Mutational analysis of a nanobody designed against a RelE/ParE family toxin

A lone phenylalanine, set in a helix among aliphatic, polar and charged neighbours, marks the site considered here. The target is a bacterial RelE/ParE family toxin from a type II toxin-antitoxin system, and the binder is a 113-residue nanobody (VHH).

Target sequence: MKKLCTKWFKKWAEKALIKRSHLIEAIDNIEKGLSVADLGNNLFKIRVKRSGQGKRSGFRTIVAYRKEDRAIFLYGFGKNEKSNIEKAELHYLKKLGNDLLAIDVQQLEGFLEKQILFDLEVLK

Starting nanobody: QVQLVESGGGLVQPGRSLRLSCAASGYTLSDSAMAWYRQAPGKQRELVASILSVGLILYADSVKGRFTISRDNGKNTVYLQMNSLKPEDTAVYYCNVILEDYWGQGTQVTVSS

The two are predicted to dock like this:
């Protein structure tokens, strides 16, 4: 199982001070069916918890997920910024997610080498 | 029935150019994720270039700066422009529809030193 994110998501998550361990935990919750909304086309809206004060603060993230293969964080936002993703954004993310789930190992490794994708379990 | 037909291969001298075409019938290539692979004798098939449905493009390091992948949706065709060809580019080149895993029969490219 590859646990990945896009360059955009990596930058956003760093600004949001989201820990990698919380991203990995959120992927595990998809497999358990916890805190997950199915958006179609193997896209899921999932919550990522924020460390700290114990307030119900939440980031909502969009993940392309295929069981036993790969999970890719594509997008994220705070619940105080918007209640849900816009139609145009979702359309784009479905296309991007569909592509990233369909590429083979050589293509995936190429995207990692070009720093278009990042492995959440490997230090870079 | 779906067919992918590669064309444009041949025998060329080093430094010359070729343009490969992959034409589809029975399948619409518009906004499809497409790839070119190549296989030299005795070697594993390797990725050359890909173009995703969102327009994201990847090239193998060995061809970066020399090859260009593109498509013409009006002709239902994907292209690989191969410039500054080298003997190590000698292979059978295949086009592939990534999502459906459709493959063409391949076109031979031979670059003689």
């Amino acid at each position: 199982m590859k646990k990945l994110c896009t360059k955009w998501f990596k930058k956003w998550a760093e600004k949001a001070l989201i820990k990698r361990s919380h991203l990995i935990e959120a992927i595990d919750n998809i497999e358990k069916g916890l805190s997950v909304a199915d958006l179609g086309n193997n896209l899921f809206k999932i919550r990522v918890k924020r460390s700290g004060q114990g307030k119900r603060s939440g980031f909502r993230t969009i993940v392309a997920y295929r069981k036993e293969d790969r999970a890719i964080f594509l997008y994220g936002f705070g619940k105080n910024e918007k209640s849900n993703i816009e139609k145009a954004e979702l359309h784009y993310l479905k296309k991007l997610g569909n592509d990233l789930l369909a590429i083979d190992v050589q293509q995936l490794e190429g995207f990692l080498e070009k720093q278009i994708l990042f492995d959440l379990e490997v230090l870079k | 029935q779906v067919q992918l037909v590669e064309s444009g291969g041949g025998l060329v001298q080093p430094g010359r150019s070729l343009r490969l075409s992959c034409a589809a019938s029975g399948y619409t290539l518009s906004d499809s994720a497409m790839a070119w692979y190549r296989q030299a004798p005795g070697k594993q098939r390797e990725l050359v270039a890909s173009i995703l449905s969102v327009g994201l493009i990847l090239y193998a390091d060995s061809v970066k700066g020399r090859f260009t992948i593109s498509r013409d949706n009006g002709k239902n065709t994907v292209y690989l422009q191969m410039n500054s060809l080298k003997p190590e580019d000698t292979a059978v080149y295949y086009c592939n529809v990534i999502l459906e895993d459709y493959w063409g029969q391949g076109t031979q490219v031979t670059v003689s030193s």

All structures and binding outcomes come from computational models rather than measurements. Residues are numbered sequentially along each chain, not by an antibody scheme. Each variant mutates the working design, the best nanobody up to that point, and is compared with it.

(1) L99W replaces a CDR3 leucine that only grazes target N98 and A102. In terms of binding, the mutation is predicted to make the nanobody inferior to the working design. No reliable pose emerges, so the new contacts are unknown, but the indole may be too bulky to lie against this helix.

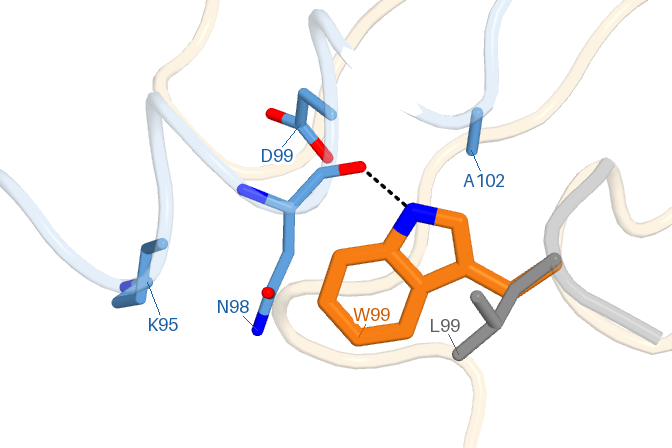
L99W, with the old side chain in gray, the new one in orange and target K95, N98, D99 and A102 in blue. Only one of the repeated predictions is pictured each time, with dashes for its possible hydrogen bonds; the text counts only contacts that most of the models share.

(2) L58D alters a CDR2 leucine that rests against target Q107, G110, F111 and K114. Swapping in aspartate is expected to leave a weaker binder. The variant cannot be placed with confidence. A carboxylate is costly to strip of water and probably a poor cover for the glycine and aromatic ring, even with a lysine nearby.

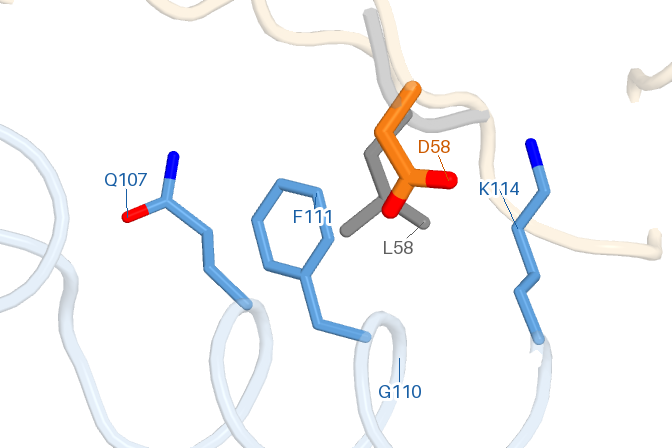
L58D laid onto the working design's pose, with target Q107, G110, F111 and K114.

(3) L52Y and L58T change two CDR2 leucines, the first lying against target D99 and F111, the second against Q107, G110, F111 and K114. With both, the nanobody ranks below the working design in predicted binding. Its pose is uncertain. Either the larger ring or the shorter, more polar threonine could disturb packing around target F111.

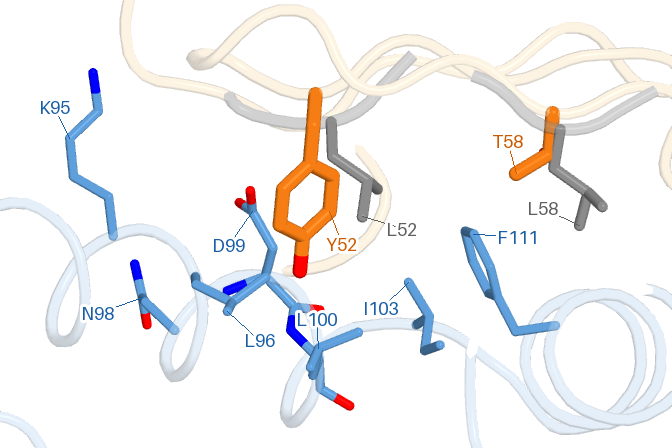
The L52Y and L58T variant superposed on the working design's pose, with target residues including D99, L100, I103 and F111.

(4) V54T modifies a CDR2 valine nestled among target Y92, K95 and L96. The mutation appears to diminish modelled affinity, and no dependable arrangement of the complex results. Because threonine nearly matches valine in shape, the likely cause is a hydroxyl where the target offers mostly nonpolar surface.

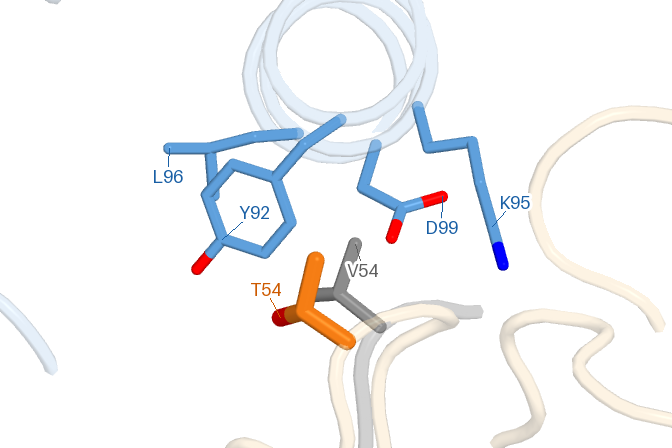
V54T beside target Y92, K95, L96 and D99.

(5) S53W replaces a CDR2 serine joined to target D99 by backbone and side-chain hydrogen bonding. For binding, the variant is computed to be inferior to the working design. Its contacts are unresolved, but tryptophan lacks the serine hydroxyl and may also push the loop away from the aspartate.

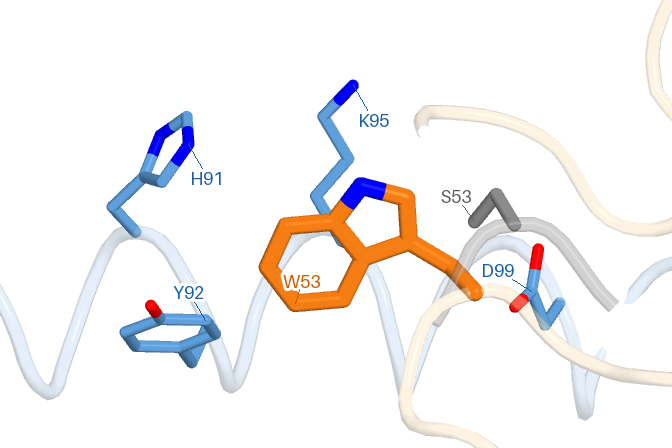
S53W with target H91, Y92, K95 and D99.

(6) L52A and L56V shorten two CDR2 side chains: L52 sits against target D99 and F111, while L56 just brushes F111 and I116. The pair is expected to leave the nanobody a weaker binder. No well-defined pose is found. Loss of hydrophobic contact near target F111 is plausible, although neither mutation can be singled out.

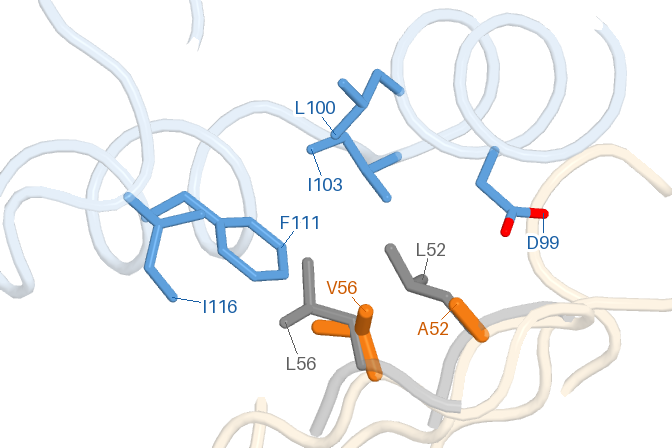
L52A and L56V overlaid on the working design's pose, with target D99, L100, I103, F111 and I116.

(7) L52Y is combined with I98M, changing the leucine on target D99 and F111 and a CDR3 isoleucine that contacts target A102. As a binder, this variant is predicted to rank below the working design. The model cannot settle on its placement. The rigid tyrosine, the more flexible methionine or both may fit less well.

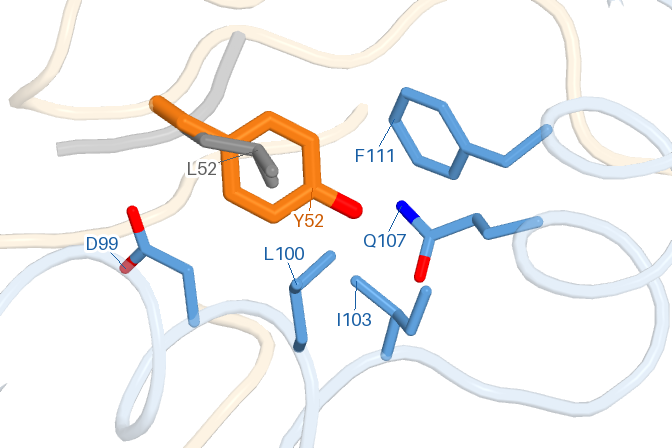
L52Y from this variant, laid onto the working design's pose, with target D99, L100, I103, Q107 and F111.

(8) D31E and L52H alter a CDR1 aspartate in marginal contact with target K95 and the leucine on target D99 and F111. Together they lower the computed affinity, and the binding geometry is left in doubt. A polar imidazole may suit the phenylalanine's surroundings poorly, but its effect is not separated from that of D31E.

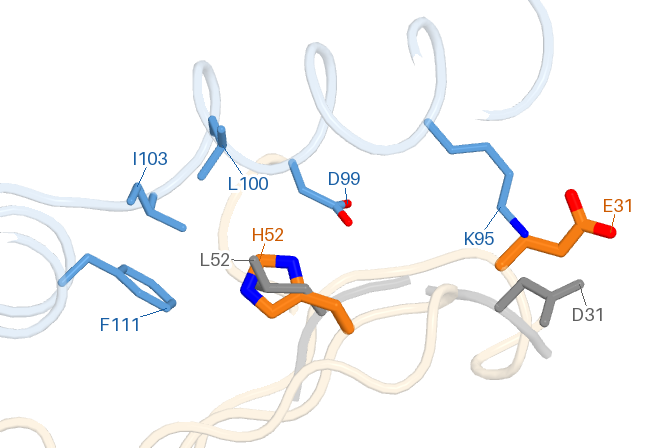
D31E and L52H superposed on the working design's pose, with target K95, D99, L100, I103 and F111.

(9) L52P alone replaces the leucine that meets target D99 and F111. In the model, it makes the nanobody inferior to the working design at binding. No trustworthy pose is obtained. Proline lacks both leucine's reach and a backbone NH, so it could cost packing and distort CDR2.

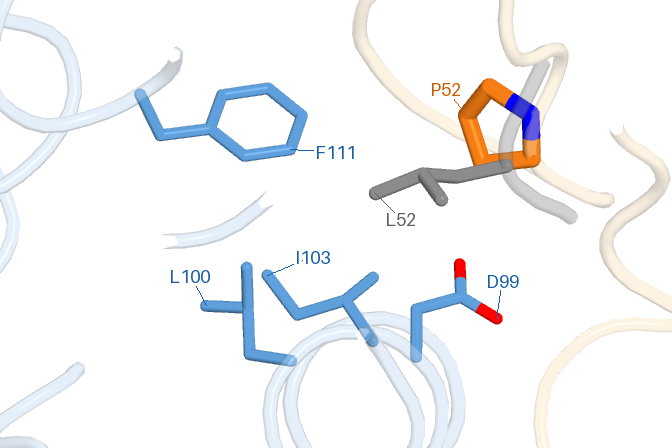
L52P overlaid on the working design's pose, with target D99, L100, I103 and F111.

(10) I98L exchanges the CDR3 isoleucine against target A102 for its isomer. The swap is predicted to give a weaker binder, whose contacts cannot be assigned reliably. Size and hydrophobicity hardly change, which suggests that isoleucine's β-branched shape matters here.

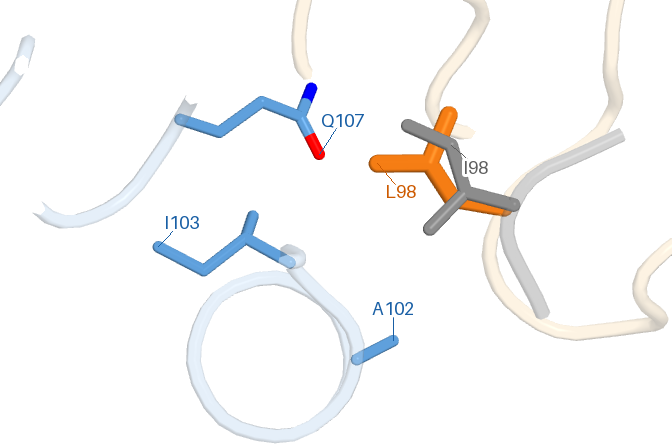
I98L near target A102, I103 and Q107.

(11) D31Y replaces the CDR1 aspartate that scarcely reaches target K95. With tyrosine, the nanobody falls below the working design in modelled binding. The pose is indeterminate, and so faint an original contact explains little, although a longer-range attraction to the lysine may be lost. The starting sequence is still the working design.

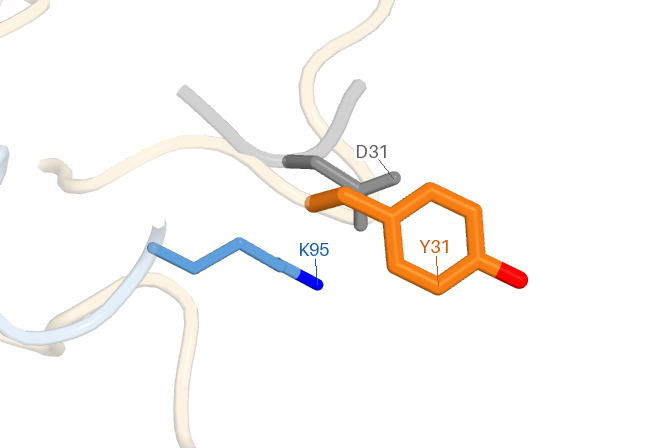
D31Y with target K95.

(12) E100N changes a CDR3 glutamate that has no persistent contact with the target. The mutation appears to enhance predicted affinity and is carried forward. N100 makes no lasting contact either, but nanobody framework residue Y37 gains a hydrogen bond to target Q107. The effect is presumably indirect, perhaps through loop positioning or reduced repulsion from the site's aspartates.

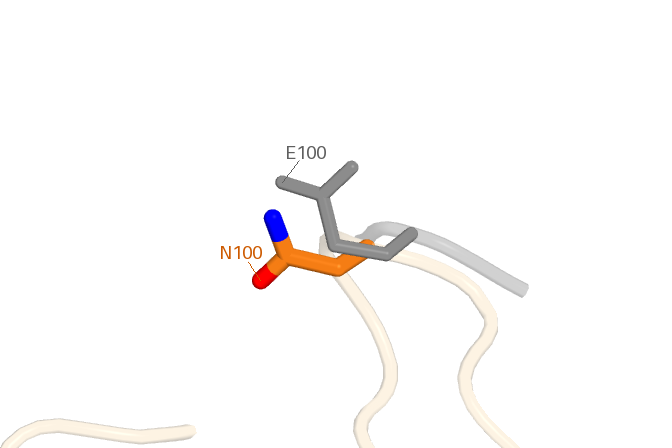
E100N, with no target residue close enough to be drawn.

(13) S30N alters a CDR1 serine that also lacks a stable target contact. In terms of binding, it is predicted to make the nanobody far superior to the working design, and it is retained. N30 does not steadily engage the target, but its neighbour D31 now forms a salt bridge with target K95. A shift in CDR1 may be responsible, though the contacts do not fully explain so large a gain.

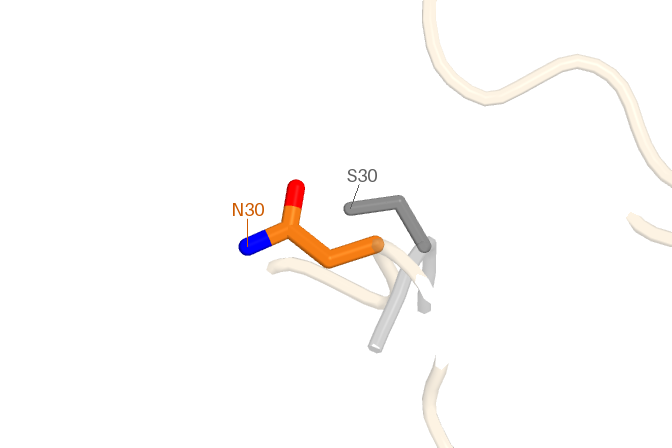
S30N, with no target residue within drawing range.

(14) L56I and L99V change leucines that, in the current working design, lie against target I116 and N98, respectively. Swapping in both is expected to yield a stronger binder, and both are kept. Nanobody I56 reaches target F111 as well as I116, and V99 contacts target A102 as well as N98. The β-branched side chains may fit these surfaces more closely, but the gain can be credited only to the pair.

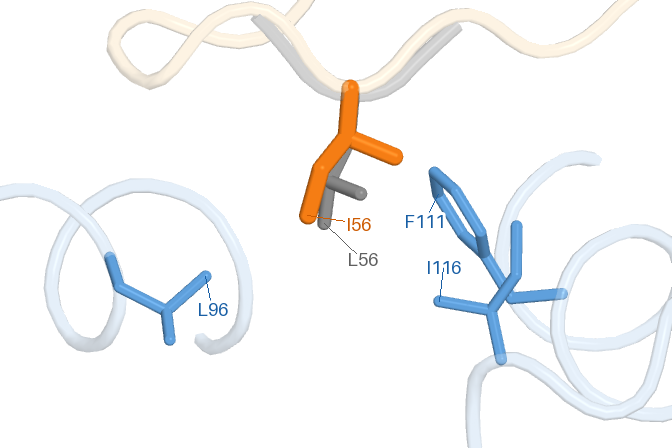
L56I with target L96, F111 and I116.

(15) L52Y, now on its own, replaces the leucine still seated on target D99 and F111. The variant ranks far below the working design in predicted binding, so L52 stays. No credible pose is found. With tyrosine isolated as the cause in this background, the likely explanation is that the space beside target F111 cannot take a large ring with a polar tip.

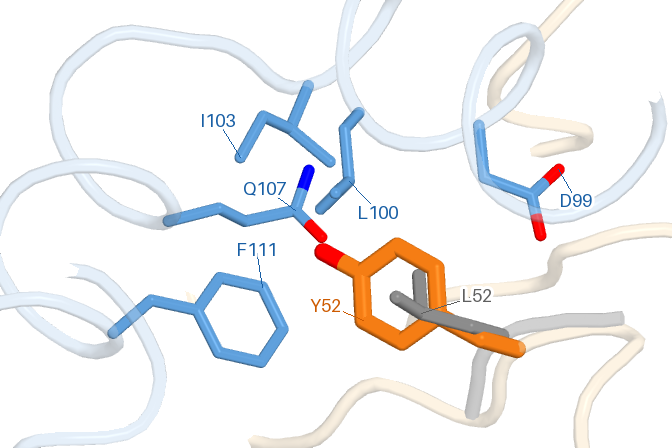
L52Y laid onto the working design's pose, with target D99, L100, I103, Q107 and F111.

(16) A33G trims a CDR1 alanine in glancing contact with target D99. The mutation raises the computed affinity and is adopted. G33 forms a backbone hydrogen bond to target D99, and nanobody V99 gains contact with D99 while losing it with A102. The salt bridge from nanobody D31 to target K95 also disappears. Removing the methyl group probably lets the backbone approach the target aspartate, outweighing these losses.

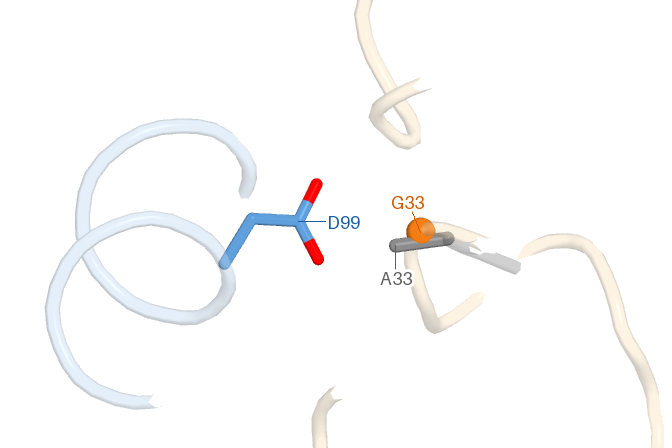
A33G beside target D99.

The best design overall is variant 16, which carries S30N, A33G, L56I, L99V and E100N. It is predicted to bind far better than the starting nanobody, and its interface is modelled with confidence.

Final nanobody: QVQLVESGGGLVQPGRSLRLSCAASGYTLNDSGMAWYRQAPGKQRELVASILSVGIILYADSVKGRFTISRDNGKNTVYLQMNSLKPEDTAVYYCNVIVNDYWGQGTQVTVSS

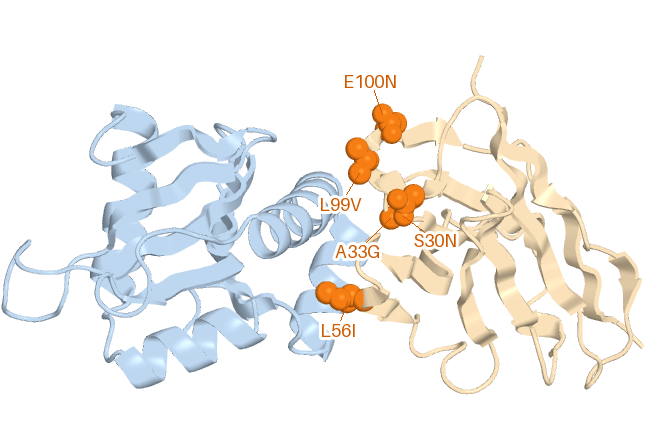
The whole final complex, with the target in pale blue, the nanobody in pale orange and side chains that differ from the start as orange spheres.

The predictions favor aliphatic side chains of closely matched shape over the target's nonpolar surface. Nanobody L52, I56 and L58 surround target F111, and V54 covers target Y92, K95 and L96. In CDR3, the β-branched I98 lies on target A102 and I103, and the compact V99 on target N98 and D99.

Around target D99, the models prefer small residues that allow close hydrogen bonding, namely nanobody G33 and S53. Nanobody Y37, R45, L47 and S50 supply further hydrogen bonds across target D104, Q106 and Q107, and nanobody D61 pairs with target K114. These latter positions are untested, as is the cost of like charges between nanobody D61 and target E113 and between nanobody K64 and target K114. Asparagine is favored at nanobody positions 30 and 100, apparently for indirect reasons.

On the nanobody, the predictions argue against large aromatics at positions 31, 52, 53 and 99, proline at 52, a hydroxyl at 54, a negative charge at 58 and even leucine at 98. No variant that replaces L52 is favored, making leucine the best-supported choice between target D99 and F111.